# Design review of a minibinder against a lactococcin 972 family bacteriocin

The starting design was an 85-residue, three-helix minibinder modelled against strands and loops of a lactococcin 972 family bacteriocin from Bacillales.

Target: MFKFKTIAAGVLALGLLASNSTAFAYSSSGQTFTKSWEKSSTGTNWVINYGFNDLFINEDYTHTKHMTRSHIAQVVNGNGSHADSDKAGNWAGIEVTHKGSTIYYYIK

Starting design: MSAEEFSRRMRELAGRFQELRDLAKYYRKAGDLSARQRALAEEASDHLDAIYRGRPQDASRDEFVAWMERQVARLRELIEAVEAA

Here is the predicted structure of the unmutated complex.
């Protein structure tokens, strides 16, 4: 039996129960892609920072850290799905050239 | 500075930044670093994060270029320190 946990409006949380862990999904709903922005969310042992960066080129990004598990930082935009993974205690991070009007960000 | 000069300066800085960002990520995940090298690689990674979080919002072209030059120079210093340790 898979469990699902909804975190906030515009957020989809997917429970991955093979390891008794929860995946969290976030979206760019309500945001524009004209100036940099970042949002953060935390759980007991993890953090996700996600947003839009216009430092040099326009990028959609997800950065995650999980203190007790390996984890995946993932962005889904108009250029597809892109991810980076790392061990417990390490930052994972992915930056993708921006494309699209609704971008999705995950910690898994 | 002029818009043309700003664009030229930003293109140069972008190239340097992207190269240093790739190195910071590489060293952050490298498996054979000494304890000193790992500490420096973590510091470089923390500085990279600070660049994304600390971006000036209302800076003039001159102020933004100067800020970005300082960030790139500091990131380069840290990467060079990893390599020298």
């Amino acid at each position: 039996m898979f469990k699902f946990k909804t975190i906030a409006a515009g957020v989809l949380a997917l429970g991955l129960l093979a390891s008794n862990s929860t995946a969290f999904a976030y979206s760019s709903s309500g945001q524009t892609f004209t100036k940099s922005w970042e949002k953060s969310s935390t759980g007991t042992n993890w953090v996700i920072n996600y947003g839009f960066n216009d430092l040099f080129i326009n990028e959609d990004y997800t950065h995650t850290k999980h203190m007790t598990r390996s984890h995946i930082a993932q962005v889904v935009n108009g250029n597809g799905s892109h991810a980076d993974s790392d061990k417990a205690g390490n930052w994972a991070g992915i930056e993708v050239t921006h494309k699209g009007s609704t971008i999705y960000y995950y910690i898994k | 500075m002029s818009a043309e000069e700003f664009s030229r300066r930003m293109r140069e800085l972008a190239g340097r930044f992207q190269e240093l960002r790739d190195l910071a990520k590489y060293y952050r995940k490298a498996g054979d670093l000494s304890a000193r090298q790992r500490a420096l690689a973590e510091e470089a990674s923390d500085h990279l994060d600070a660049i994304y979080r600390g971006r000036p919002q209302d800076a003039s072209r001159d102020e933004f270029v100067a800020w970005m030059e300082r960030q790139v120079a500091r990131l380069r210093e840290l990467i060079e320190a990893v390599e020298a340790a």

The binder's Met10, Leu13, Ala14 and Phe17 in helix 1 and Met68 in helix 3 gathered around a hydrophobic target loop bearing Leu55 and Phe56. Further along helix 1, Arg21, Lys25 and Lys29 formed salt bridges with target Glu59, Glu95 and Asp84, respectively. Tyr52 in helix 2 rested on target Asn53 and His63, and Arg55 in the following loop paired with target Asp54. All structures and outcomes here are model predictions, and experiments might show otherwise.

Round 1. Isoleucine in place of Arg21, with threonine in place of Phe64 in helix 3, scored below the starting design. The variant could not be placed reliably on the target. Isoleucine cannot reproduce arginine's salt bridge to target Glu59, a plausible cost, though neither edit was tested alone.

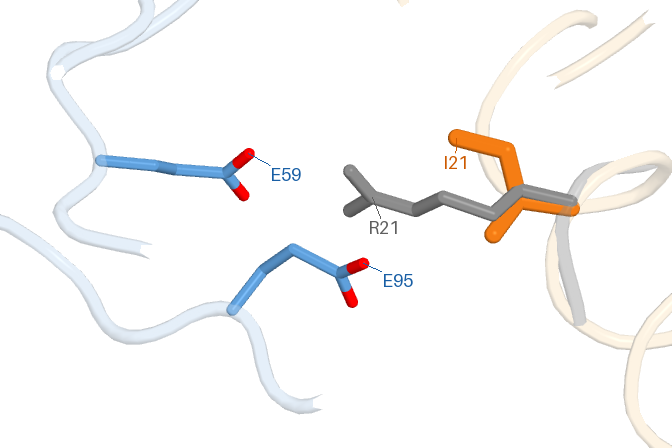
Isoleucine (orange) in place of Arg21 (gray), overlaid on the earlier pose, with target Glu59 and Glu95 (blue). The close-ups each come from a single predicted structure, whose polar contacts are dashed; some don't hold up in repeat predictions, and the text doesn't count them.

Round 2. Methionine in place of Asp49 in helix 2 was predicted to be highly advantageous, and this variant became the working design. Aspartate had only grazed target Asn49 and His63, whereas methionine lay against target His63 and Trp91. These rings probably suited a nonpolar neighbour better than a carboxylate, which is costly to shield from water. Binder Arg28 and Lys29 also gained salt bridges to target Asp84 and Asp86, respectively.

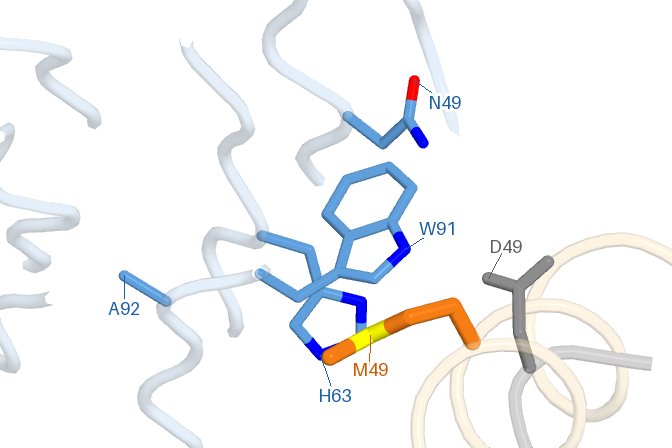
Methionine in place of Asp49, with target Asn49, His63 and Trp91.

Round 3. Arginine in place of Lys25, with aspartate in place of the loop residue Gln57, was expected to hurt. Arginine kept the salt bridge to target Glu95 but lost lysine's hydrogen bond to the backbone of target Gly93. Position 57 stayed peripheral, while binder Met10 and Met68 came away from target Phe56. Either loss may have mattered.

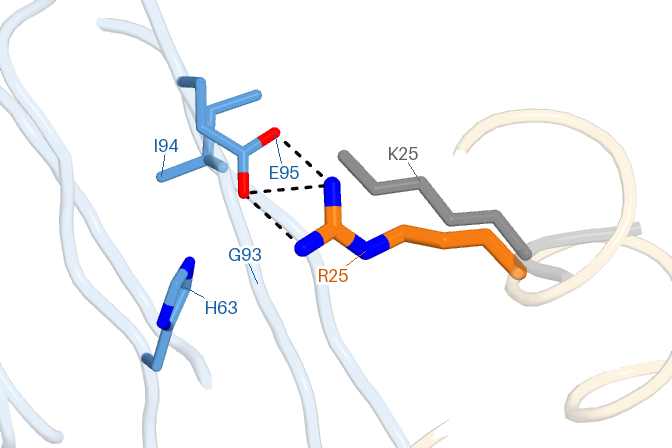
Arginine in place of Lys25, with target Gly93 and Glu95.

Round 4. Leucine in place of Ala14 and asparagine in place of Arg55 scored far below the working design. Leucine still met target Phe56, while asparagine traded the salt bridge with target Asp54 for a hydrogen bond to target Ser36. That exchange, or the added bulk at position 14, could have been responsible.

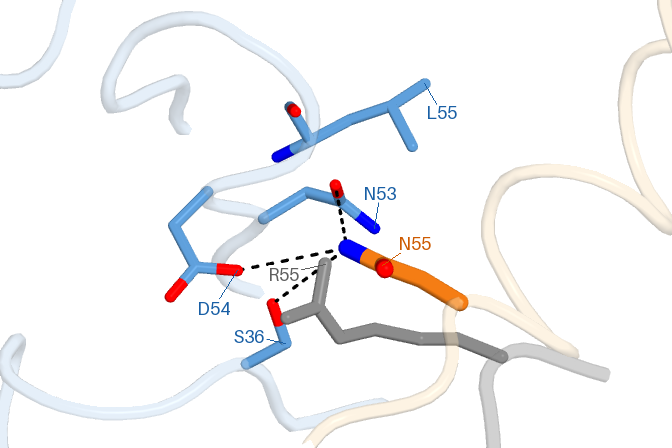
Asparagine in place of Arg55, with target Ser36, Asp54 and Leu55.

Round 5. Proline in place of Leu13, together with aspartate in place of Tyr52, was predicted to be severely damaging. Tyrosine had spanned target Asn53, Tyr61, His63 and Glu95, of which aspartate reached only Asn53 and His63. Proline made no lasting contact and tends to disrupt helices, so both edits were plausible causes.

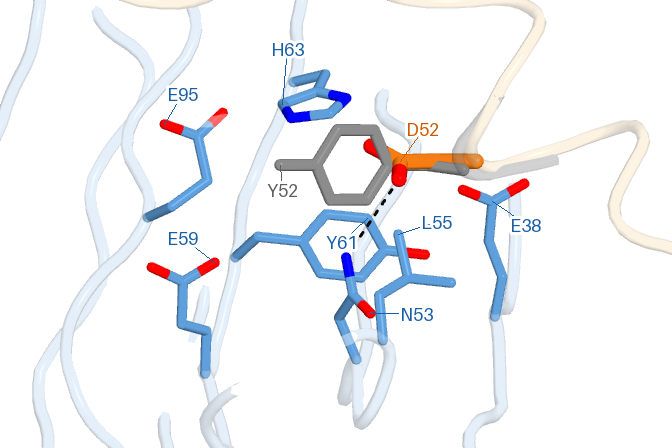
Aspartate in place of Tyr52, with target Asn53, Tyr61, His63 and Glu95.

Round 6. Lysine in place of Arg55 scored below the working design. It remained against target Leu55 but lost the salt bridge to target Asp54. Positive charge alone was apparently insufficient in this loop, perhaps because lysine lacks arginine's reach and broad, flat end.

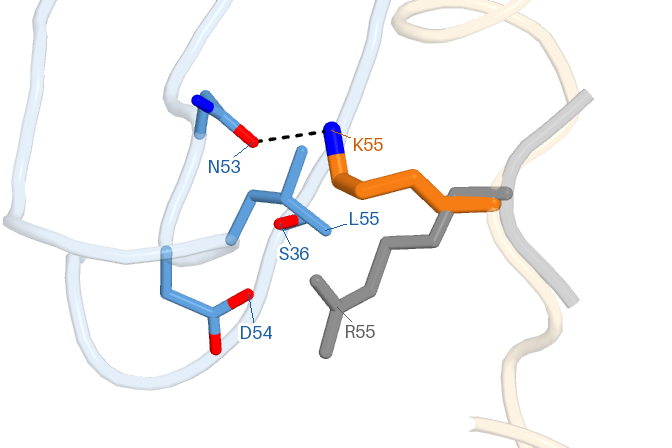
Lysine in place of Arg55, with target Asp54 and Leu55.

Round 7. Serine in place of Asp46 in helix 2 was expected to hurt. Both residues hydrogen-bonded to target Trp91, so the local contacts offered no clear explanation. A charged carboxylate may simply have been the better acceptor.

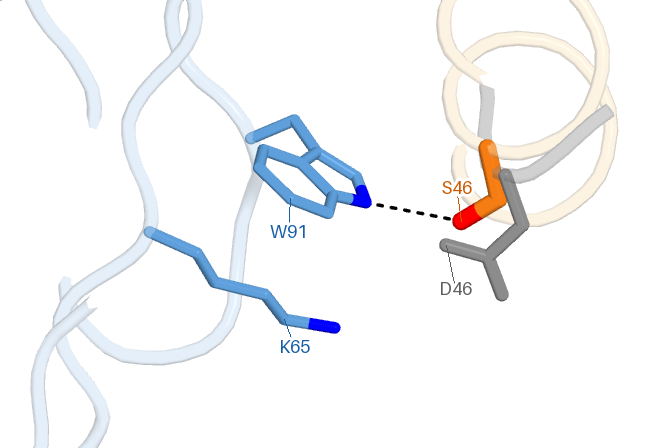
Serine in place of Asp46, with target Lys65 and Trp91.

Round 8. Tyrosine in place of Phe17 was predicted to be damaging. Either ring sat against target Phe56, leaving the result unexplained by contacts, although a hydroxyl may have been unwelcome in this hydrophobic cluster.

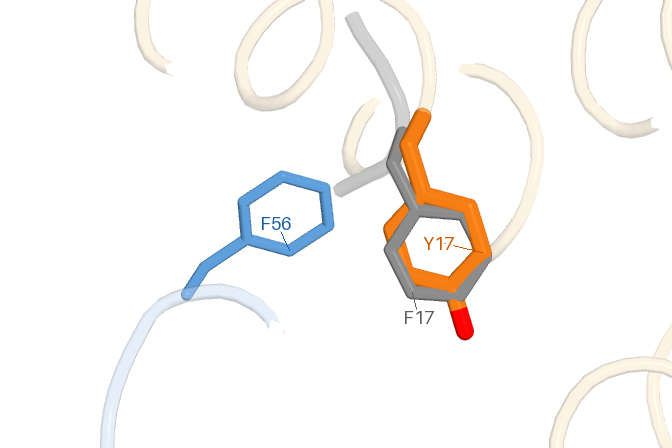
Tyrosine in place of Phe17, with target Phe56.

Round 9. With glutamate in place of both Lys29 and Tyr52, the variant scored far below the working design. Lysine had paired with target Asp84 and Asp86 and hydrogen-bonded to the backbone between them. Now binder Glu29 sat near target Asp84, binder Glu52 sat near target Glu95, and the pose shifted. Charge repulsion probably compounded the loss of lysine's bonds and tyrosine's broad packing.

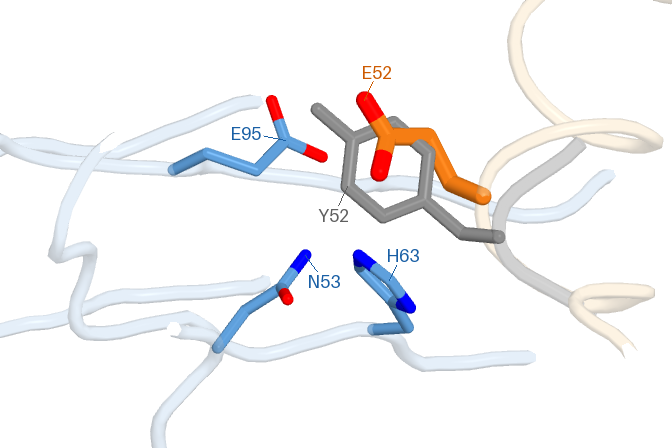
Glutamate in place of Tyr52, with the earlier binder overlaid on the new pose beside target Asn53, His63 and Glu95.

Round 10. Glycine in place of Arg53 in helix 2 and leucine in place of Phe64 scored above the working design, and both were carried forward. Glycine gave up a salt bridge to target Glu38 and hydrogen bonds to target Ser40 and Asn49. Leucine leaned on target Leu55, as phenylalanine had. The contacts did not explain the gain, and neither edit could be credited alone.

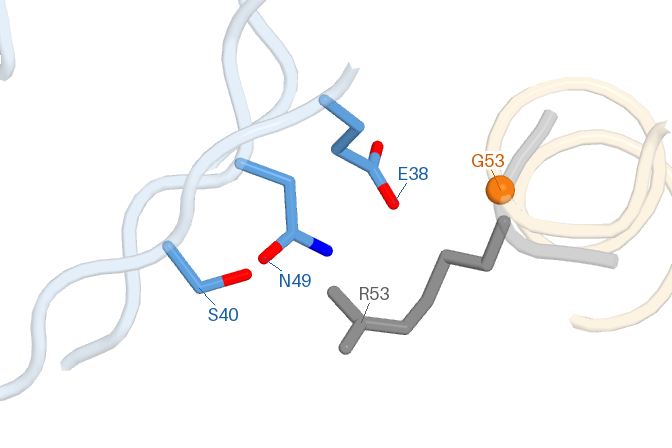
Glycine in place of Arg53, with target Glu38, Ser40 and Asn49.

Round 11. Tyrosine in place of Phe17, tried on the updated working design, was again expected to hurt. Contact with target Phe56 persisted as before, and the repeat strengthened the inference that this site preferred a wholly nonpolar ring.

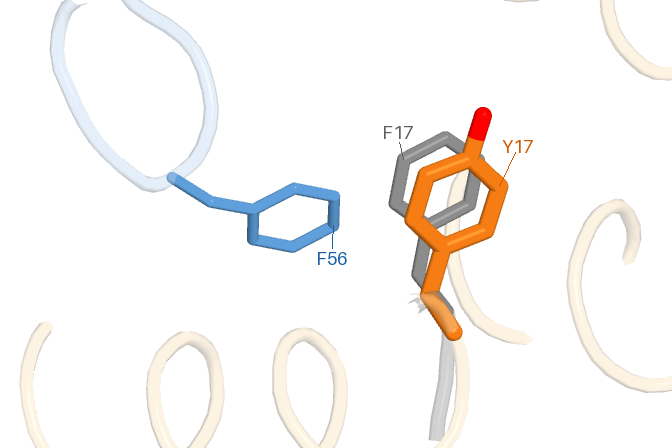
Tyrosine in place of Phe17, beside target Phe56.

Round 12. Arginine in place of Glu42 in helix 2 and tyrosine in place of Arg55 were predicted to be tolerated, scoring about level, and were not kept. Salt bridges to target Lys65 and Asp54 disappeared, but tyrosine lay against target Ser36 and Leu55, and binder Arg21 regained packing with target Glu95. These contacts may have offset the lost charge pairs.

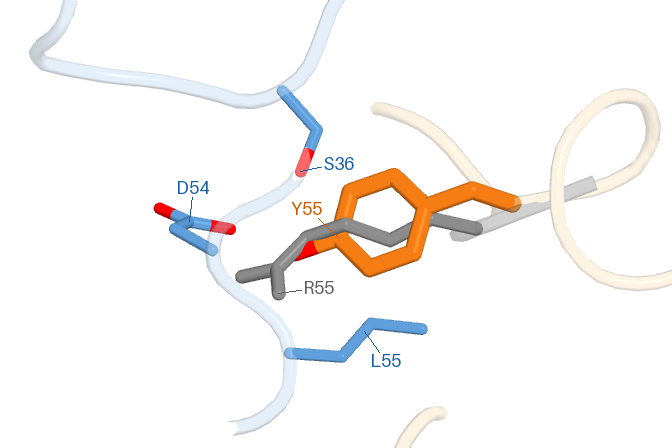
Tyrosine in place of Arg55, with target Ser36, Asp54 and Leu55.

Round 13. Methionine in place of Ala14, with leucine in place of Met68, was expected to make little difference, leaving the working design unchanged. Both positions still touched target Phe56, and leucine also reached target Leu55. This part of the cluster seemed to accept different nonpolar shapes.

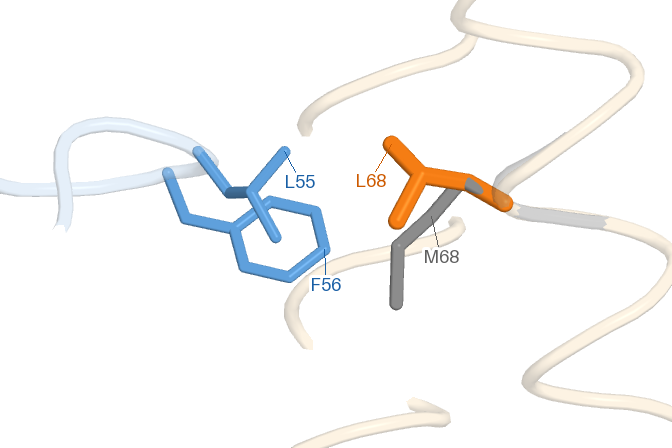
Leucine in place of Met68, with the earlier binder overlaid on the new pose beside target Leu55 and Phe56.

Round 14. Leucine in place of Phe17 and tryptophan in place of Asp46 were predicted to be very damaging. Leucine still met target Phe56, but without an aromatic ring. Tryptophan rested on target Trp91 without aspartate's hydrogen bond. Both positions had been sensitive to single edits, so either could have contributed.

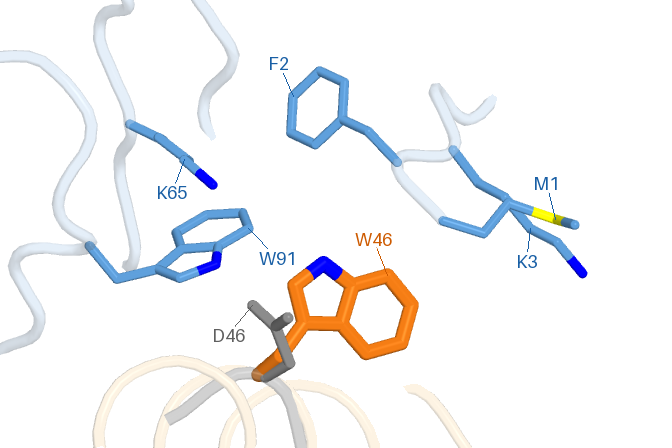
Tryptophan in place of Asp46, with target Met1, Phe2, Lys3, Lys65 and Trp91.

Round 15. Alanine in place of Arg28 in helix 1 scored about the same as the working design and was not adopted. Arginine had formed salt bridges with target Asp84 and Asp86 and engaged target Trp91, whereas alanine offered only a hydrogen bond from its backbone to target Asn90. Binder Lys29 may have served that acidic patch adequately alone.

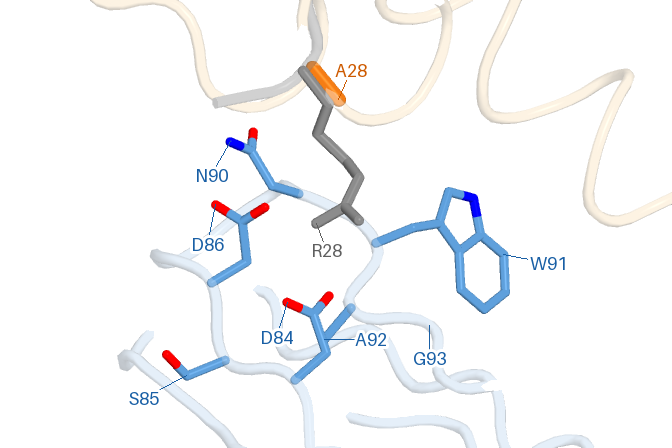
Alanine in place of Arg28, with target Asp84, Asp86, Asn90 and Trp91.

Round 16. Phenylalanine in place of both Gln18 in helix 1 and Met49 was expected to help, and the pair was kept. Glutamine had only brushed target Ile57, while Phe18 settled against target Phe56 and Ile57. Binder Phe49 retained target His63 and Trp91 and added Gly93, whose backbone lost its hydrogen bond to binder Lys25. Wider nonpolar coverage at either site could explain the gain.

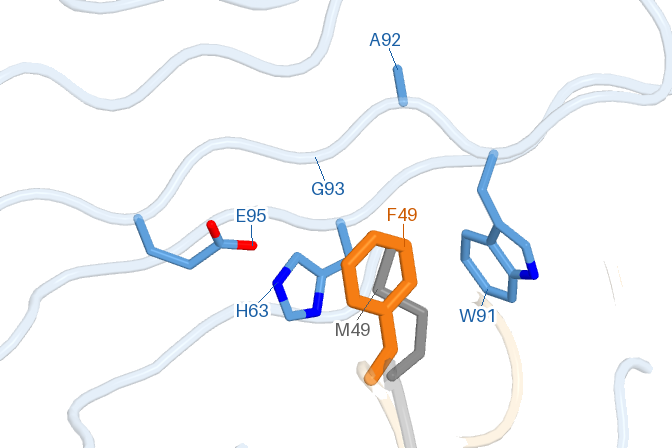
Phenylalanine in place of Met49, with target His63, Trp91 and Gly93.

The best design came from round 16 and scored far above the start, with a confidently predicted interface. It carried phenylalanine in place of Gln18 and Asp49, glycine in place of Arg53 and leucine in place of Phe64.

Final design: MSAEEFSRRMRELAGRFFELRDLAKYYRKAGDLSARQRALAEEASDHLFAIYGGRPQDASRDELVAWMERQVARLRELIEAVEAA

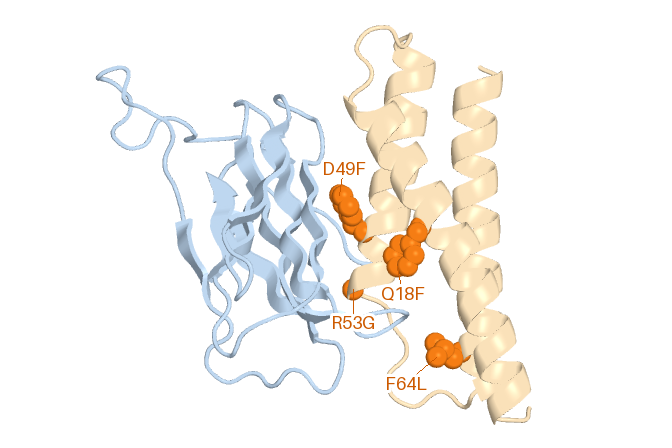
The final complex, with the target pale blue, the binder pale orange and side chains that differ from the start as orange spheres.

The predictions favored a binder that covered two patches on this target with nonpolar side chains. At target His63 and Trp91, binder position 49 did far better as methionine than as aspartate, and phenylalanine served there in the best design. Around target Leu55, Phe56 and Ile57, the favored arrangement had hydrophobic residues at binder positions 10, 13, 14, 17, 18, 64, 67 and 68, with phenylalanine preferred to tyrosine at 17.

Among the binder's polar residues, the predictions favored aspartate over serine at 46 and arginine over lysine at 55, where tyrosine was also tolerated in a paired edit. Evidence from paired edits alone supported keeping binder Tyr52 across the target's strands, and binder Arg21, Lys25 and Lys29 opposite its acidic residues. Binder Arg28 and Arg53 appeared dispensable despite their salt bridges. The predictions argued against acidic residues at binder positions 29 and 52 and proline within helix 1, though each was tested only alongside another edit.